Scientist: How does a helical minibinder cover a site that mixes aromatic rings with charged side chains? The target is a GIY-YIG domain-containing protein from Alphaproteobacteria.

Target sequence: MWVYIMASQKHGTLYVGVTNSLARRMSEHRDGHGSAFAKRYGVTRLVYAEAFDRAEEAIDQETRIKGWRRAWKIALIEKGNPDWNDLYGTVHLD

Starting binder, our first reference: SALARRAAEIKAELRSYVEENGLDFDKVVAAFAKGEGKAYISSQSPTVIEEIIVLYQLLVEQEEEVREAAQ

Predicted structure:
Amino acid sequence: MWVYIMASQKHGTLYVGVTNSLARRMSEHRDGHGSAFAKRYGVTRLVYAEAFDRAEEAIDQETRIKGWRRAWKIALIEKGNPDWNDLYGTVHLD
Amino acid sequence: SALARRAAEIKAELRSYVEENGLDFDKVVAAFAKGEGKAYISSQSPTVIEEIIVLYQLLVEQEEEVREAAQ
């Protein structure tokens, strides 16, 4: 189970999500089979991903992060990805 | 500003989508603000539920970005 954050650009619009398959979910977004509105508003760059062993842990974390101030979400992203690189297709999705 | 226009565009899109699906925009937004939004729209198809959730989160995030830029 994965908690992830999508962004439109560095310091752009953020979207927090959870999925059981990060590779499939990101592939759906790239192929145009994800949310039409996420695509329309350009929220397509994967800037944060965190793996969880248990579904309930991931769901709790997603809920917490969604409730955070924007500055806290940015700090979380920049802790491991200060340049906001697109993480899709990296060998480190594990 | 450009950020304010984008927030207005997302809000208008959420209103249009919600109303096209037979829902009251103000009631949907109020329900989501209370953490009860999924329950309120639970009779809609899975696709409609997902898209309303996406649009609402994008609106909240964009409005926060507008407020931060104004500081």

Colleague: The binder meets that surface with helices 1 and 4. All structures and binding effects here are computed rather than measured, and may be mistaken.

Scientist: What does the binder mutation E64K do to binding?

Colleague: Predicted binding becomes far weaker. E64, on helix 4, rests against target R70, while the lysine variant has no reliable placement. Repulsion between positive charges is a plausible cause.

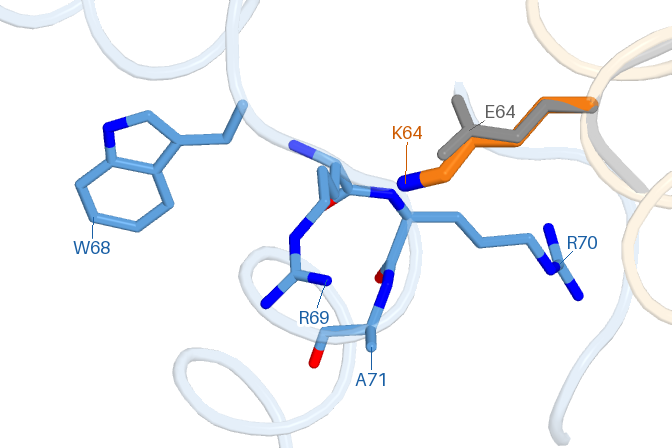
E64K overlaid on the reference pose near target R69 and R70, with the old side chain gray, the new orange and target residues blue. The close-ups each come from a single predicted structure, whose polar contacts are dashed; some don't hold up in repeat predictions, and the text doesn't count them.

Scientist: True or false: E13D with E51D would outperform the reference.

Colleague: False, they roughly tie in the prediction, so the reference stays. On helix 1, D13 keeps the salt bridge to target R40 and hydrogen bond to target Y41. On helix 4, D51 still bonds to target S35 but loses the A36 backbone. Shorter acids apparently suffice.

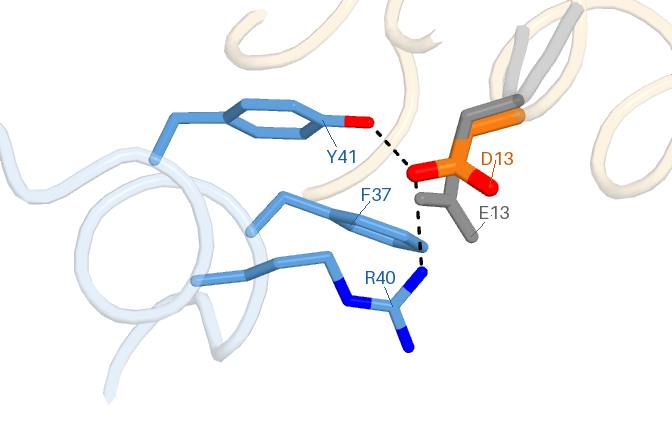
E13D with target F37, R40 and Y41.

Scientist: Does E13W favour or disfavour binding?

Colleague: It strongly disfavours predicted binding, and no convincing complex emerges. Tryptophan cannot replace the salt bridge to target R40, and may crowd the neighbouring rings.

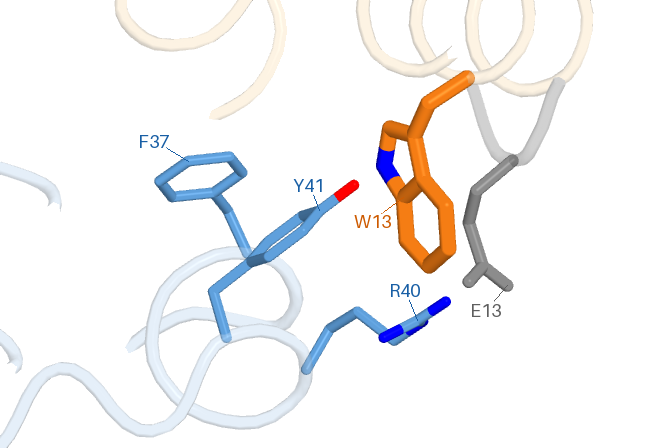
E13W beside target F37, R40 and Y41.

Scientist: Does L58E improve binding?

Colleague: No, modelled binding is far worse. L58, on helix 4, nestles against target Y41 and V43. Burying a charge there is probably costly.

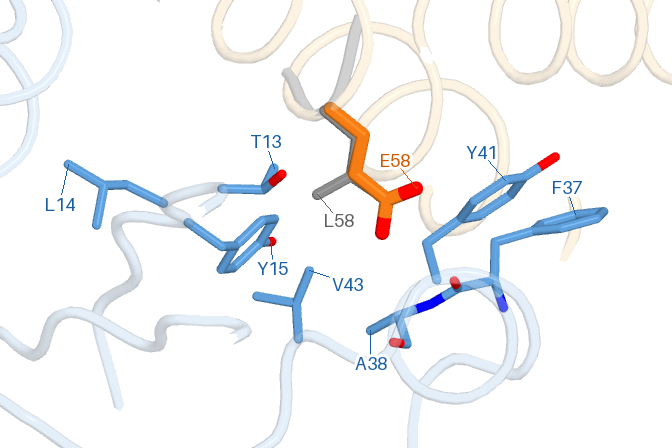
L58E on the reference pose, with target Y15, Y41 and V43.

Scientist: What follows from Y17L?

Colleague: Binding is expected to weaken greatly. Y17, on helix 1, leans on target F37. Leucine may lack the reach or flat face for that contact.

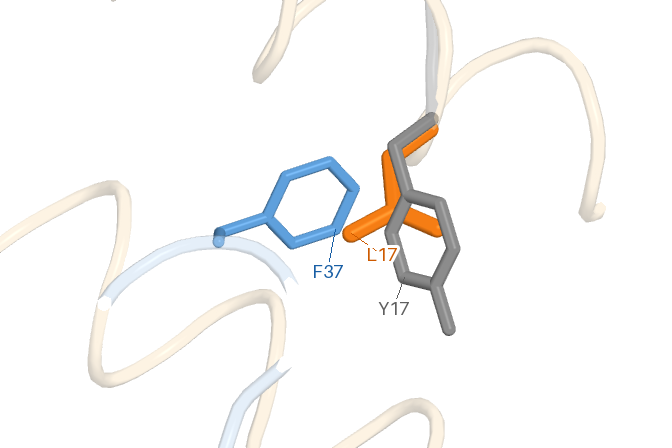
Y17L overlaid beside target F37.

Scientist: True or false: L55Q with E68T would beat the reference.

Colleague: False, it is predicted to fall far behind. On helix 4, L55 touches target F37 and E68 pairs with target R70. The variant gives up both a hydrocarbon side chain and a charge, so either could be responsible.

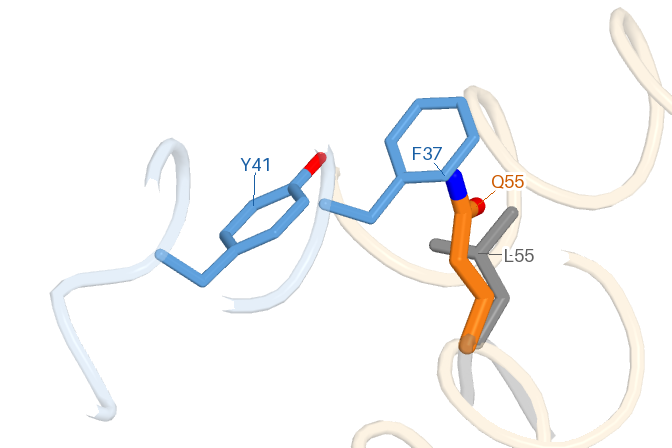
L55Q overlaid near target F37 and Y41.

Scientist: Comment on whether L58N favours binding.

Colleague: It heavily disfavours computed binding. Asparagine is neutral, which suggests that target Y41 and V43 need a nonpolar partner, and that avoiding charge is not enough.

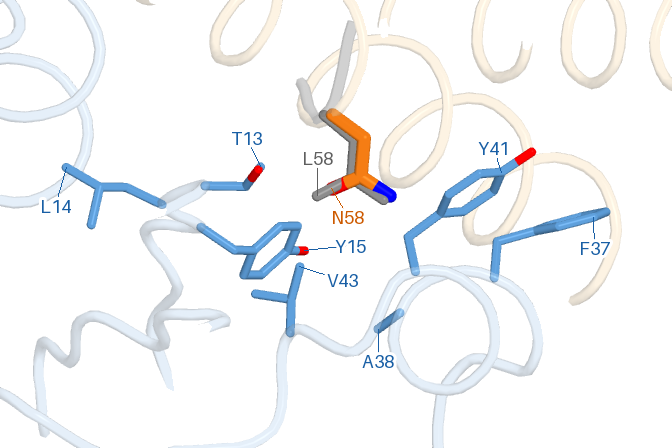
L58N on the reference pose, with target Y15, Y41 and V43.

Scientist: Do R6E and L58W together improve binding?

Colleague: No, the prediction is far worse. R6, on helix 1, lies against target Y41 and hydrogen-bonds to its backbone. Glutamate's side chain cannot donate that bond, and tryptophan may overfill leucine's space, but their effects cannot be separated.

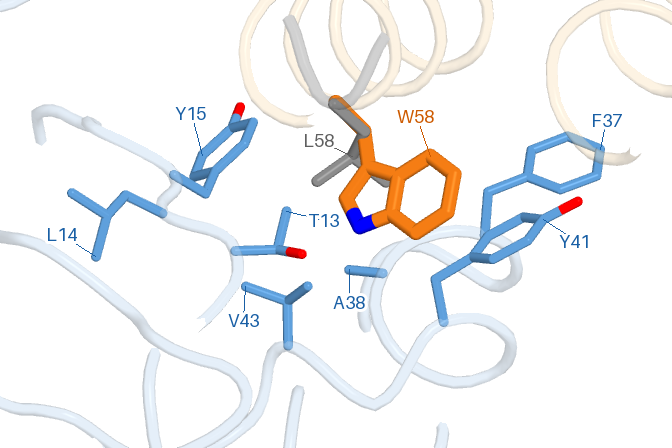
L58W overlaid among target Y15, F37, Y41 and V43.

Scientist: What happens with L55A plus L58G?

Colleague: Modelled binding becomes much weaker. Together they remove bulk that meets target F37, Y41 and V43, and glycine may also loosen the helix. Neither mutation can be singled out.

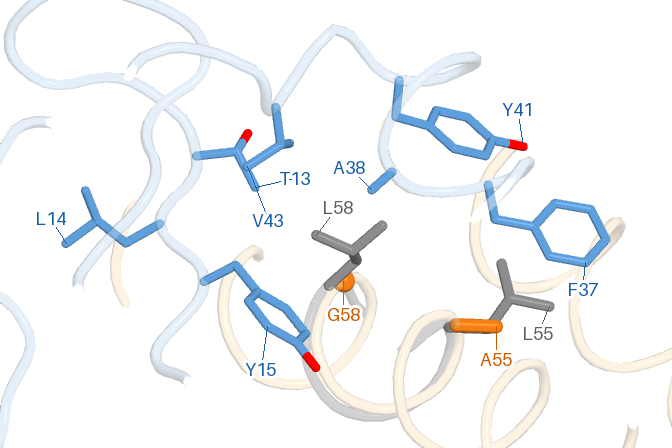
L58G and L55A overlaid near target F37, Y41 and V43.

Scientist: True or false: R6S would outperform the reference.

Colleague: False, it is expected to bind far less well. Serine is probably too short to reproduce arginine's packing and backbone bond at target Y41.

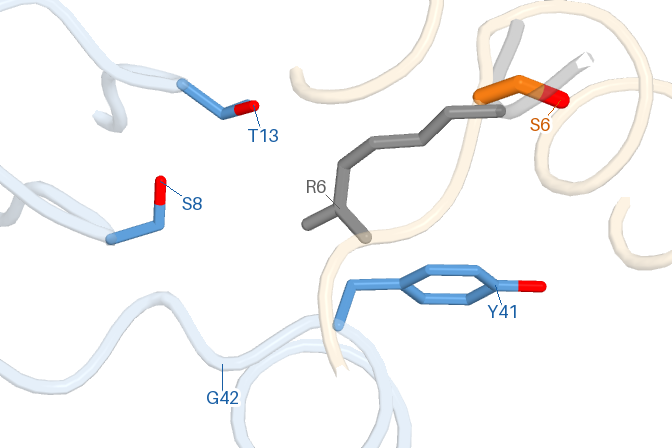
R6S on the reference pose, near target Y41 and G42.

Scientist: Is I10Y favourable or unfavourable?

Colleague: Very unfavourable for predicted binding. I10, on helix 1, also touches target Y41. The variant has no dependable bound arrangement, perhaps because the larger ring does not fit.

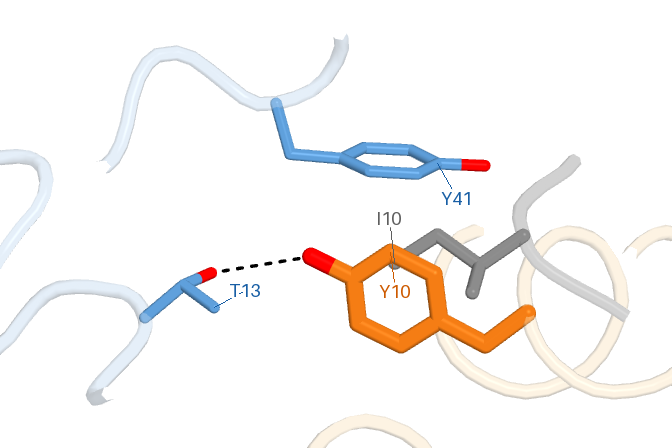
I10Y with target T13 and Y41.

Scientist: Does L55I with E68M improve binding?

Colleague: No, computed binding is much worse. Methionine cannot keep the salt bridge to target R70, and isoleucine's branching may fit target F37 poorly. Either or both could matter.

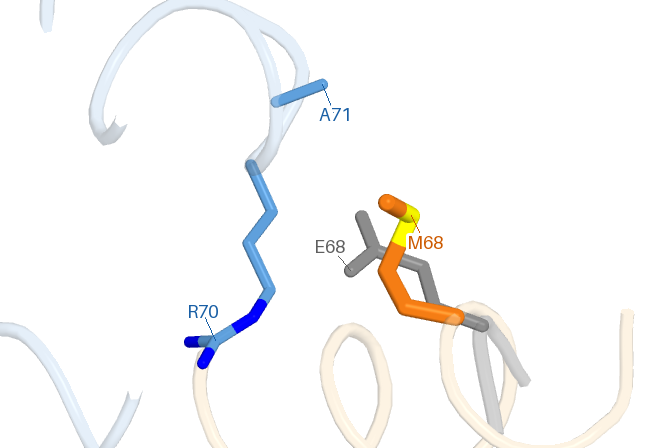
E68M overlaid beside target R70 and A71.

Scientist: What consequence does E51L have?

Colleague: Predicted binding drops sharply. E51 hydrogen-bonds to target S35 and the A36 backbone, which leucine's side chain cannot do. Since aspartate is tolerated, a polar tip seems more important than length.

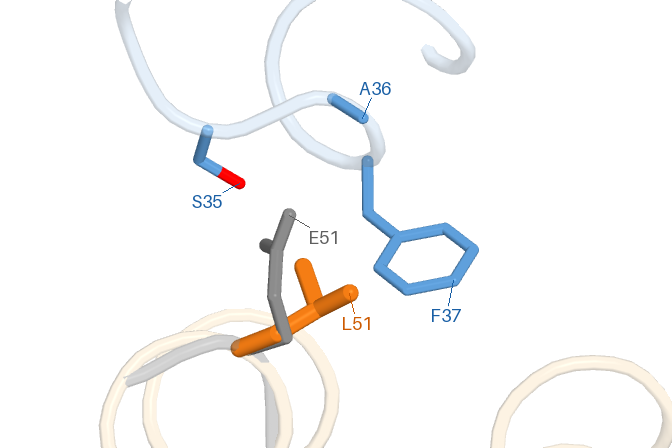
E51L overlaid near target S35, A36 and F37.

Scientist: True or false: L55K would beat the reference.

Colleague: False, it trails far behind in the prediction. A charged side chain presumably makes a poor substitute for leucine against the ring of target F37.

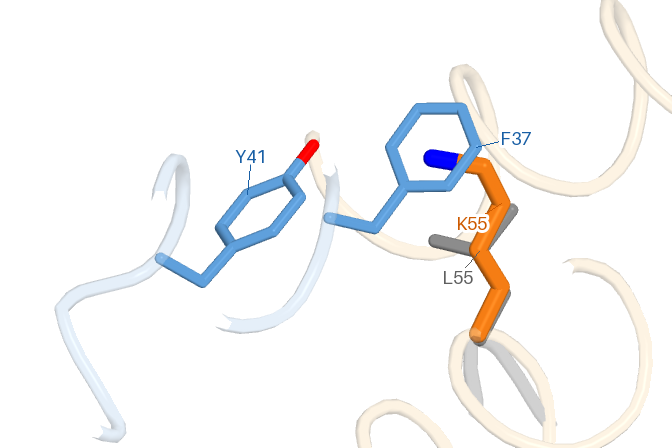
L55K on the reference pose, with target F37 and Y41.

Scientist: Comment on whether I53D with E65M favours binding.

Colleague: It strongly favours predicted binding, and this variant becomes the reference. Both positions are on helix 4. I53 has no lasting target contact, whereas D53 forms a salt bridge with target K66, despite sitting near the acidic target E62. M65 gives up glutamate's salt bridge to target R70 but still lies against it.

Elsewhere, binder K38 pairs with target E62, though close to the positive target K66, which binder Q57 now touches. Some contacts go, including binder L58 with target V43 and binder Q62 with target T13. The new charge network may outweigh these losses, but neither mutation earns the credit alone.

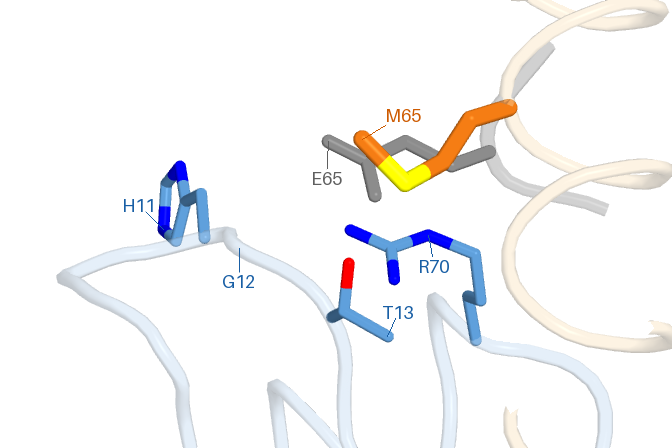
E65M with target H11, G12, T13 and R70.

Scientist: Does adding Q57D and E64K improve binding?

Colleague: No, modelled binding is worse, so neither is kept. On helix 4, D57 retains glutamine's bond to the target V16 backbone and its contact with target Y15, but loses packing against target V16 and K66. K64 trades a backbone bond at target R70 for ones at K66 and W68, and approaches the positive target K73. Lost packing and repulsion could both contribute.

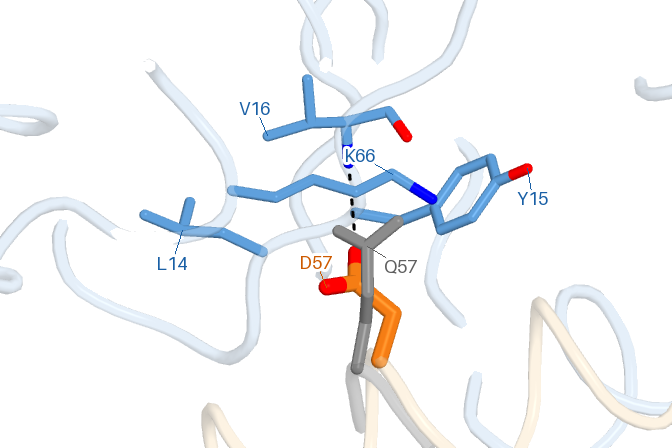
Q57D with target L14, Y15, V16 and K66.

Scientist: What does E61S do to binding?

Colleague: Predicted binding becomes stronger, and the mutation is kept. In the reference, E61 on helix 4 forms salt bridges with target R70 and K73. Serine loses these, but hydrogen-bonds to target R70 and keeps the bond to the target L14 backbone. Binder L58 now reaches target T13 and V43, and binder Q62 regains its bond to T13. A smaller residue may let the helix settle closer.

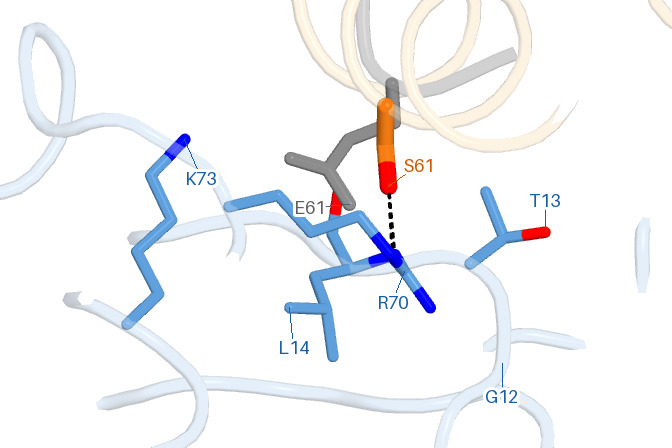
E61S with target T13, L14, R70 and K73.

Scientist: Which design ranks highest overall?

Colleague: The one carrying I53D, E61S and E65M, predicted to bind far better than the start: SALARRAAEIKAELRSYVEENGLDFDKVVAAFAKGEGKAYISSQSPTVIEEIDVLYQLLVSQEEMVREAAQ

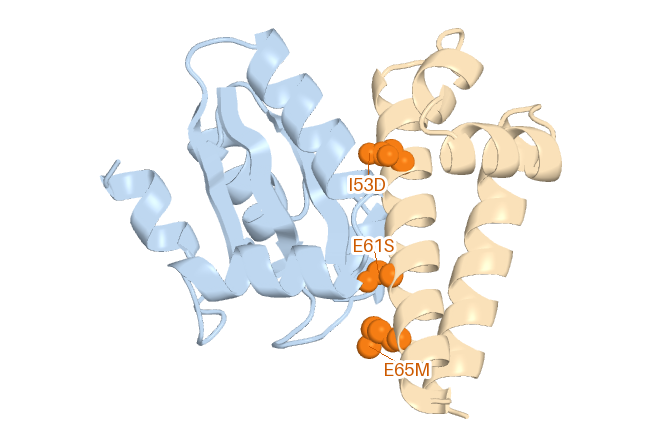
The final complex, with the target pale blue, the binder pale orange and side chains that differ from the start as orange spheres.

Scientist: So what does this target want from a binder?

Colleague: The predictions favour close packing around target F37 and Y41, supplied by binder I10, an aromatic Y17, and leucines at 55 and 58. Around that core, they favour binder R6 for the target Y41 backbone, and acids at 13 and 51 for target R40 and S35.

Along helix 4, they favour D53 facing target K66 together with M65 against target R70, and a small polar residue at 61. Binder E64 is worth keeping, as probably are Q57 and E68, though those two change only alongside other mutations.

They argue against polar replacements for the leucines, large rings at binder positions 10 and 13, leucine at 17 or 51, and lysine at 64. None of the variants with steep losses yields a trustworthy complex, so those explanations are inferred from the reference's contacts.